Researcher: The target is heat shock protein 15 from Coprothermobacter, possibly just one domain. The site spans strands, loops and a little helix, and the binder is an antibody Fv.

Target: MRLDKFLKESGIIKRRTLAQRIIQAGYVKINGKLAKQSDPVKVDDMIEVDTPVAYTRYVVINVERPSKAELQERIKKTDDFS

Starting design: VH: EVQLQESGAELMKPGASVKISCKATGYNFKSSVMEWIKQRPGHSLEWIGEIFPYNGQTYYNEKVKGKVTFTADASSNTAYMQLSSLTSEDSAVYYCARKTTGLQYWGQGTTLTVSS VL: DIELTQSPATLSVTPGDSVSLSCRASQSVLEVLHWYQQKSHESPRLLIKYASTLASGIPSRFSGSGSGTDFTLSINSVETEDFGVYFCQQSLYSPSTFGGGTKLDIK

Here is the predicted structure of the unmutated complex.
Amino acid sequence: MRLDKFLKESGIIKRRTLAQRIIQAGYVKINGKLAKQSDPVKVDDMIEVDTPVAYTRYVVINVERPSKAELQERIKKTDDFS
Amino acid sequence: EVQLQESGAELMKPGASVKISCKATGYNFKSSVMEWIKQRPGHSLEWIGEIFPYNGQTYYNEKVKGKVTFTADASSNTAYMQLSSLTSEDSAVYYCARKTTGLQYWGQGTTLTVSS
Amino acid sequence: DIELTQSPATLSVTPGDSVSLSCRASQSVLEVLHWYQQKSHESPRLLIKYASTLASGIPSRFSGSGSGTDFTLSINSVETEDFGVYFCQQSLYSPSTFGGGTKLDIK
Repeated sequence: MRLDKFLKESGIIKRRTLAQRIIQAGYVKINGKLAKQSDPVKVDDMIEVDTPVAYTRYVVINVERPSKAELQERIKKTDDFS
Repeated sequence: EVQLQESGAELMKPGASVKISCKATGYNFKSSVMEWIKQRPGHSLEWIGEIFPYNGQTYYNEKVKGKVTFTADASSNTAYMQLSSLTSEDSAVYYCARKTTGLQYWGQGTTLTVSS
Repeated sequence: DIELTQSPATLSVTPGDSVSLSCRASQSVLEVLHWYQQKSHESPRLLIKYASTLASGIPSRFSGSGSGTDFTLSINSVETEDFGVYFCQQSLYSPSTFGGGTKLDIK
């Protein structure tokens, strides 16, 4: 699944166009490397969303058949003390 | 309150190995990336790499590949950095830092001296 | 690797002076540029994150500006506690890199 779609489908970012802007602004990394919108997302990938207001990290658990009720089981979120 | 407590100063001979520890309290250790930073006297800060204790995933600066190994023990909330085949260029202060938006939380630093 | 060039290397001032410290990147780092203060025998202290956002607990006399390749840390009315070394850091590209530092000395 494309990163921009994954961020929207997982509920990390509410809108796909916002996900695209955040990726283009350099706020998103996959496995420690700066990400592109079309980068494939795989199980066990670490996704980092690092912005001026928060640093949030996710471990990808599931990339198949997203639903809003199951979104929290797609990722494991870590907290930031920002 | 977040606190990072590093192990004490080390005096080592060239060719030896050393393991520096960083004990974390006040946050979820397993779910936060730990970074390691080197500072030689008269030099800038240098990013060595990072470890994600959740799954043990590591990323190293290419300049230190083969020199440095990161590990983490989630049961003791402790990250480790091992340096091998020590030379005088390894003499520095080594910091652990919790990865945040900017590095907000730093250990006190561990001074390593490699004396020939 | 992204090279960060800080200037001046040393700046001598009297308490009450206002100062500006420069950090220049070898290529654009967008706004992903952070500033730190380090006093003798201490770990670095985060001052500014993302070029212009004041870190928690930092006095408002500190401010940051810039984007792309040119960044400035400003201290309005330097206090005696502000003396030390100031570093910039980019964290957009791996490896993250730091500038060489600017030493702020009392005149």

Modeller: Structures and binding effects here all come from computation, not experiment. Numbering runs sequentially along each chain. H: and L: mark heavy and light chain residues; unprefixed residues are the target's. Each round is compared with the template, the best design so far.

Researcher: Round one combines H:S31W, H:K99N and H:Y105F. H:Ser31 hydrogen-bonds through its backbone to Arg57 and Thr78. H:Lys99 forms a salt bridge with Glu48 and lies against Tyr55, while H:Tyr105 has no stable contact.

Modeller: The variant is expected to be a weaker binder. It cannot be placed reliably, though losing the salt bridge may contribute.

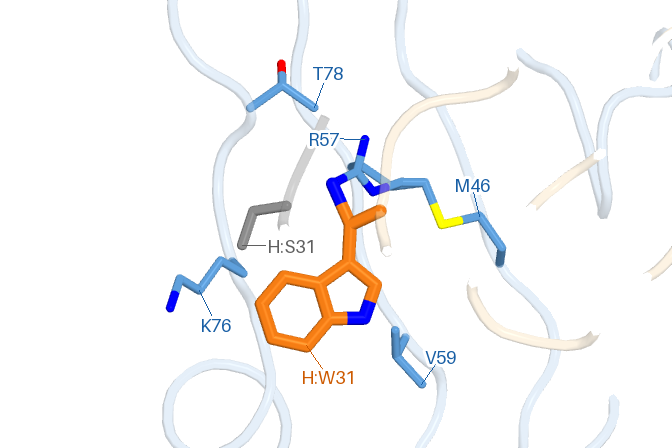
H:S31W near Arg57 and Thr78, with the old side chain gray, the new orange and target residues blue. The close-ups each come from a single predicted structure, whose polar contacts are dashed; the description keeps to bonds found in a majority of the models.

Researcher: What about H:Y59N, in CDR-H2? The tyrosine hydrogen-bonds to the Asn31 backbone and rests against Asn31 and Gly32.

Modeller: This is predicted to strengthen binding and becomes the template. Asparagine keeps the hydrogen bond, so a small polar group seems sufficient beside this loop.

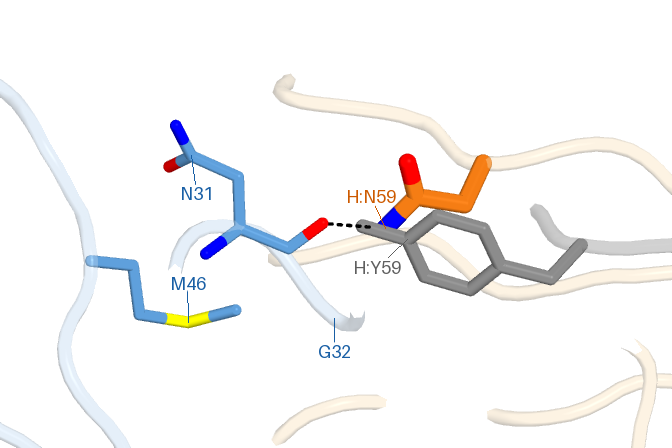
H:Y59N beside Asn31 and Gly32.

Researcher: And L:S91T, where the serine's backbone bonds to Lys29?

Modeller: Predicted binding is about unchanged, so serine stays. The bond persists, presumably because it needs no particular side chain.

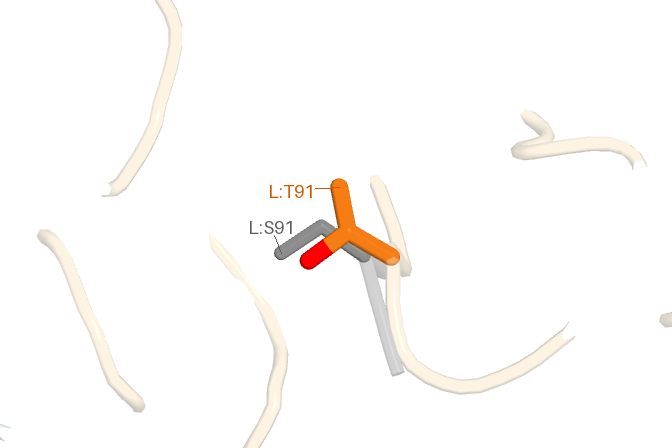
L:S91T, with no target residue close enough to draw.

Researcher: H:T101P replaces a CDR-H3 threonine that hydrogen-bonds to Asp50 and the Thr51 backbone.

Modeller: It is far less likely to bind, by the model, and has no dependable pose. Proline lacks both a hydroxyl and a backbone NH, and may also distort the loop.

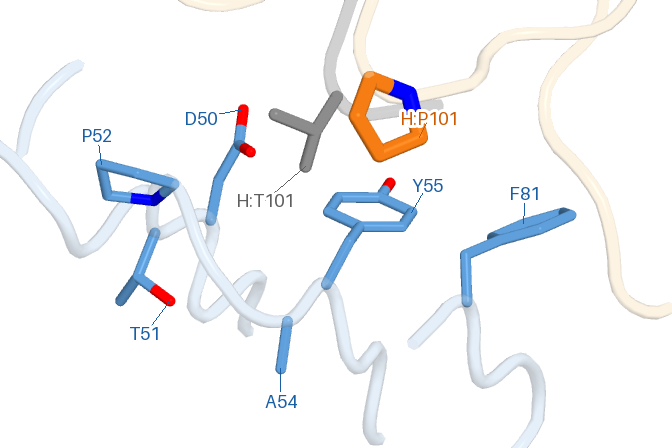
H:T101P near Asp50 and Thr51.

Researcher: How does H:Y54S fare? That ring lies against Val59.

Modeller: The substitution is predicted to weaken binding. Serine only grazes Met46 and Arg57, while H:Val33 loses Met46 and H:Phe52 loses Val59. It may be too small and polar for this greasy patch.

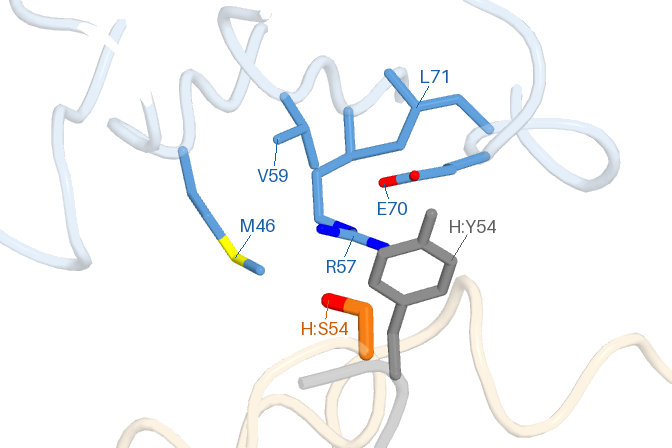
H:Y54S near Met46, Arg57 and Val59.

Researcher: Take H:R98K, H:K99W and H:T101S together. H:Arg98 has no lasting contact, H:Lys99 pairs with Glu48, and H:Thr101 bonds to Asp50 and Thr51.

Modeller: Expect a weaker binder. Serine keeps both bonds, and tryptophan bonds to Asp50 and touches Tyr55. The salt bridge disappears, a plausible cost, though no substitution is isolated.

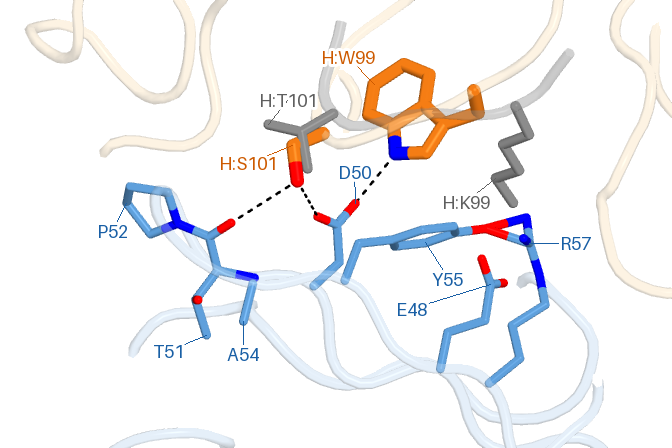
H:T101S and H:K99W near Glu48, Asp50 and Tyr55.

Researcher: What of H:K99Q, H:Q104Y and L:L54Y? Only the lysine has steady contacts, with Glu48 and Tyr55.

Modeller: These are predicted to weaken binding greatly, leaving no trustworthy pose. Removing the charge facing Glu48 is again a suspect.

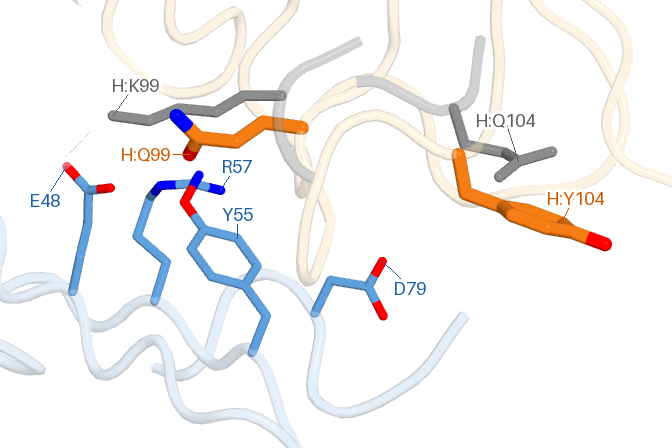
H:K99Q and H:Q104Y with Glu48, Tyr55 and Arg57.

Researcher: Consider H:S32L, L:S56V and L:Y93F. H:Ser32 hydrogen-bonds to Arg57, L:Ser56 makes no regular contact, and L:Tyr93 leans on Leu34.

Modeller: By the model, this variant is less likely to bind. Phenylalanine keeps Leu34, while leucine meets Tyr55 and Arg57 without the hydrogen bond. That exchange may be unfavorable.

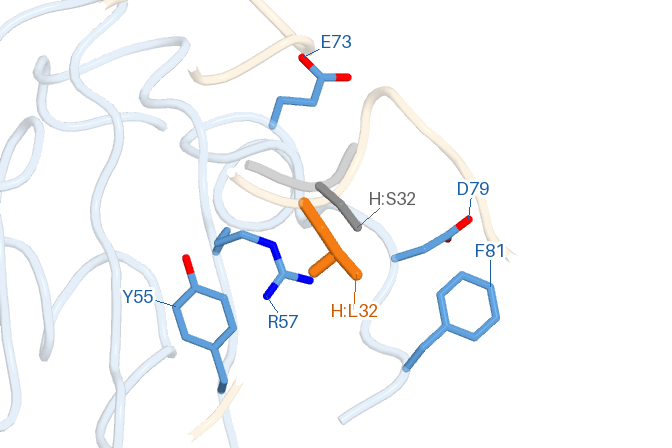
H:S32L beside Tyr55 and Arg57.

Researcher: And H:F52Q with L:S94I? The phenylalanine covers Met46 and Val59; the serine has no consistent partner.

Modeller: The pair is expected to give a weaker binder. Isoleucine reaches Lys33, but glutamine keeps only Met46. A polar amide probably covers this patch less well than a ring.

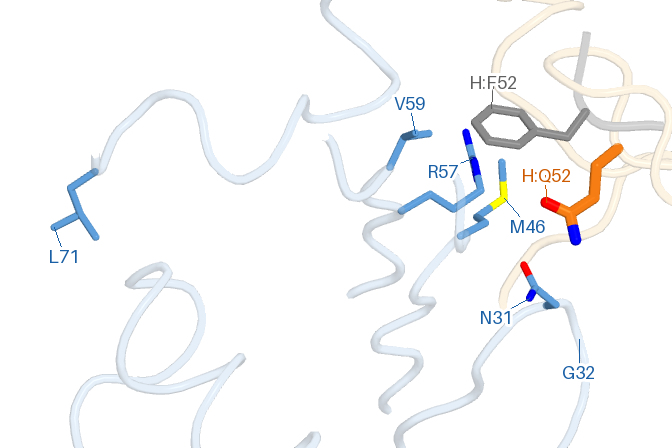
H:F52Q near Met46 and Val59.

Researcher: Now H:N28T, H:Y54I and H:T101S. H:Asn28 has no stable contact, H:Tyr54 touches Val59, and H:Thr101 bonds to Asp50 and Thr51.

Modeller: This is expected to be a stronger binder, and all three carry forward. Serine preserves both bonds, isoleucine brushes Met46 and Val59, and H:Phe52 trades Val59 for Glu48. H:Ser32 loses its Arg57 bond. The contacts don't explain the gain or single out a substitution.

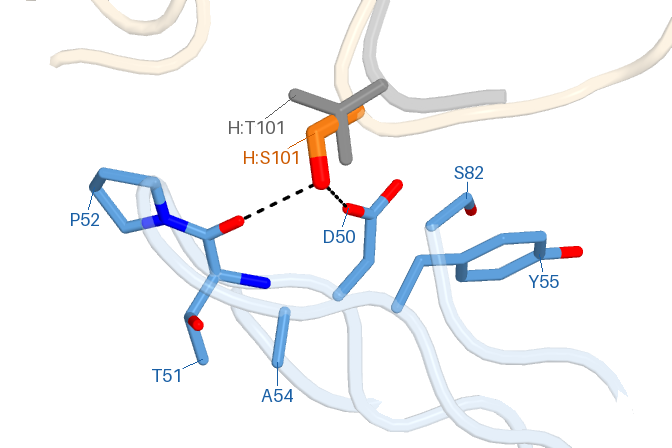
H:T101S beside Asp50 and Thr51.

Researcher: What does H:S31V do? The serine touches Thr78, and its backbone bonds to Arg57.

Modeller: It is predicted to weaken binding. The backbone bond survives but the Thr78 contact goes, suggesting that small, polar serine fits better.

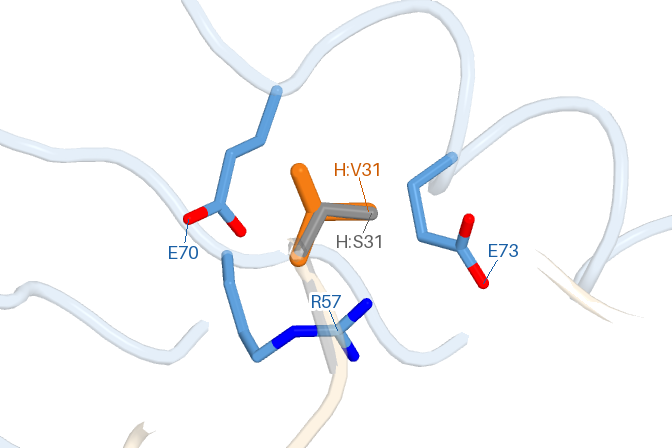
H:S31V near Arg57 and Glu73, with the old binder overlaid on the new pose.

Researcher: How about H:E50K, L:L30Q and L:Y93F? H:Glu50 sits near the similarly charged Glu48, L:Leu30 touches Ala25, and L:Tyr93 touches Leu34.

Modeller: The model makes this less likely to bind. The new lysine pairs with Glu48, glutamine bonds to the Gln24 and Gly26 backbones, and phenylalanine keeps Leu34. However, H:Lys99 switches to Asp50, and H:Ser101 loses its bond there. Relieving the repulsion may disrupt a useful network.

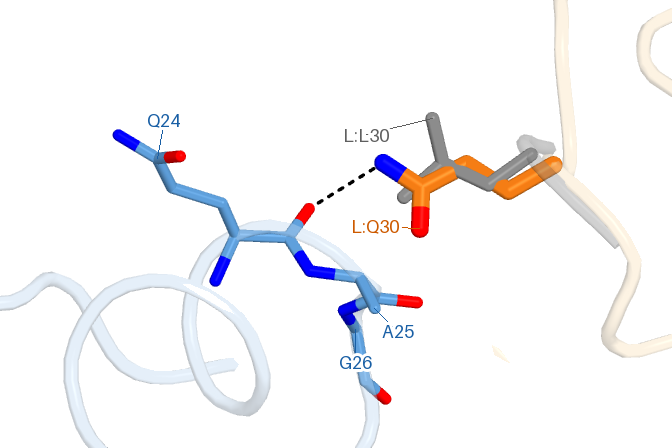
L:L30Q beside Gln24, Ala25 and Gly26.

Researcher: Then H:S31D, L:L30W and L:Y50F? H:Ser31 meets Arg57 and Thr78, and L:Leu30 meets Ala25. L:Tyr50 lies against Tyr27, Asp50, Thr51 and Pro52, and hydrogen-bonds to Asp50.

Modeller: A much weaker binder is expected, with its placement uncertain. Losing the tyrosine hydroxyl or crowding Ala25 could be responsible, as could the aspartate.

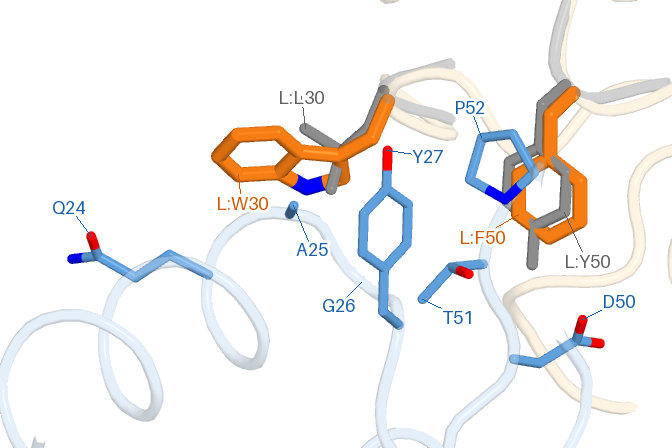
L:Y50F and L:L30W near Ala25, Tyr27 and Asp50, with the variant overlaid on the earlier pose.

Researcher: What about L:K49L and L:S94R? The framework lysine just brushes Pro52, and the serine grazes Gly32.

Modeller: Together they are predicted to weaken binding sharply. Leucine reaches Phe81 and arginine bonds to the Asn31 backbone, but the antibody shifts and H:Phe52 leaves Glu48. The new contacts apparently don't compensate for the move.

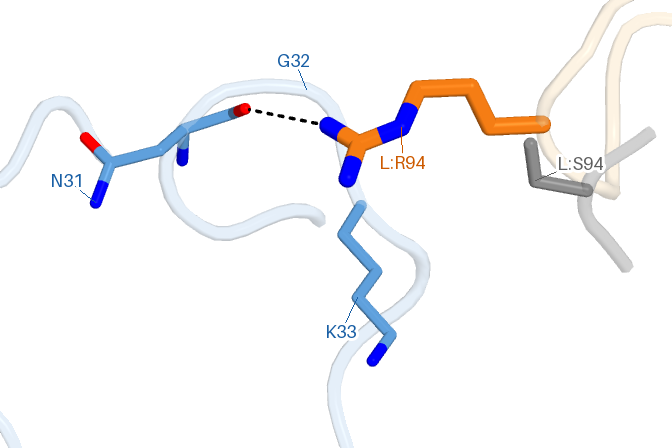
L:S94R near Asn31, Gly32 and Lys33.

Researcher: Take H:S31Q, H:F52M and L:Y93R. The old residues contact Arg57 and Thr78, Met46 and Glu48, and Leu34, respectively.

Modeller: Binding is far less likely, by the model. The pose moves, with glutamine bonding to Gln72, methionine touching Asn31 and Met46, and arginine still against Leu34. Giving up two aromatic rings may loosen the fit.

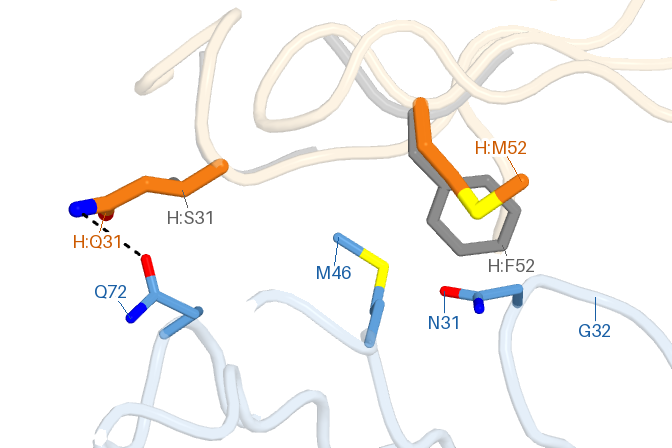
H:S31Q and H:F52M near Asn31, Met46 and Gln72, with the old binder overlaid on the new pose.

Researcher: And H:N55D with L:L30V? The asparagine skims Asp44 and Met46; the leucine rests on Ala25.

Modeller: This is expected to be a far weaker binder, and no pose is convincing. Aspartate might repel Asp44, or valine might fall short of Ala25.

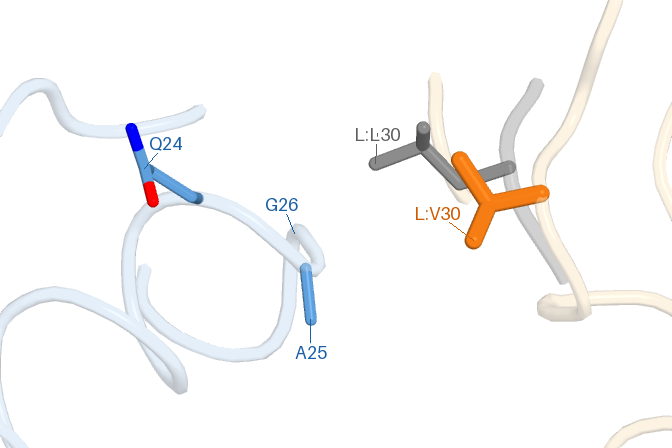
L:L30V near Gln24, Ala25 and Gly26.

Researcher: What of H:S32G, H:N59Y and H:S101T? H:Ser32 now only grazes Arg57, H:Asn59 bonds to the Asn31 backbone, and H:Ser101 bonds to Asp50 and Thr51.

Modeller: Predicted binding hardly changes, and the template stays. In a shifted pose, tyrosine bonds to Asn31 and touches Gly32, while threonine exchanges its hydrogen bonds for contact with Pro52, Ala54 and Tyr55. Added packing may offset the lost bonds.

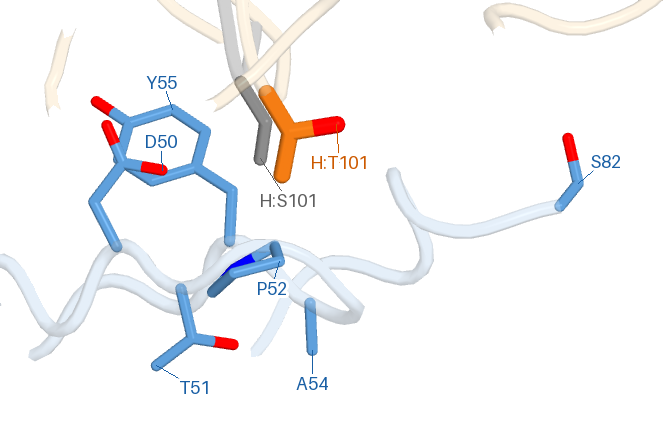
H:S101T near Pro52, Ala54 and Tyr55.

Researcher: How do H:P53V and L:T53V fare? The proline has no steady contact, and the threonine touches Pro52.

Modeller: They are predicted to strengthen binding, and both are kept. L:Val53 still touches Pro52, whose nonpolar ring may prefer a methyl to a hydroxyl. H:Val53 stays out of contact but could alter its loop, so credit cannot be assigned.

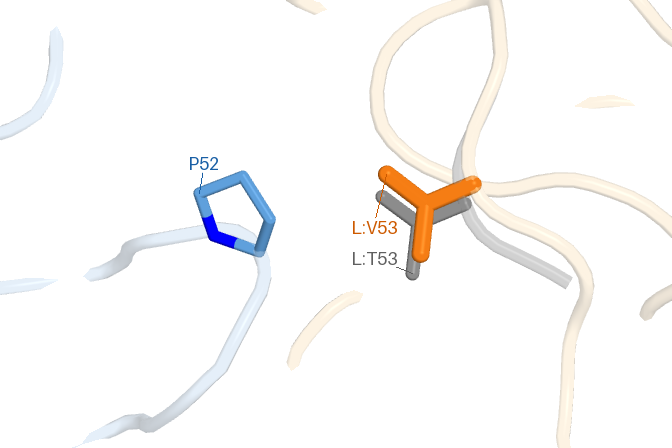
L:T53V beside Pro52.

Researcher: Which design is best overall?

Modeller: That one, carrying H:N28T, H:P53V, H:Y54I, H:Y59N, H:T101S and L:T53V. It is expected to be a far stronger binder than the start, with a confidently modelled interface.

Final design: VH: EVQLQESGAELMKPGASVKISCKATGYTFKSSVMEWIKQRPGHSLEWIGEIFVINGQTNYNEKVKGKVTFTADASSNTAYMQLSSLTSEDSAVYYCARKTSGLQYWGQGTTLTVSS VL: DIELTQSPATLSVTPGDSVSLSCRASQSVLEVLHWYQQKSHESPRLLIKYASVLASGIPSRFSGSGSGTDFTLSINSVETEDFGVYFCQQSLYSPSTFGGGTKLDIK

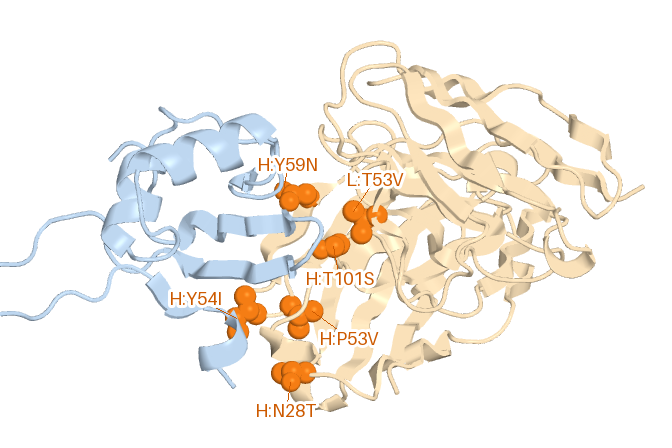
The final complex, with the target pale blue, the binder pale orange and substituted side chains as orange spheres.

Researcher: So what does this target want?

Modeller: The predictions favor a positive H:Lys99 facing Glu48, a small hydroxyl residue at H:101 beside Asp50 and Thr51, and L:Tyr50 spanning Tyr27, Asp50 and Pro52. Around them, they favor aromatic H:Phe52 on Met46, small H:Ser31 by Arg57, and a compact amide at H:59 for Asn31. Hydrophobic contact comes from L:Leu30 on Ala25, L:Val53 on Pro52, and L:Leu92 and L:Tyr93 on Leu34. Many of these preferences rest on combined substitutions or retained contacts.

The clearest things to avoid are proline at H:101, serine at H:54 and valine at H:31. Every variant replacing H:Lys99 is also predicted to bind more weakly, and extra contacts offer little when they displace existing ones.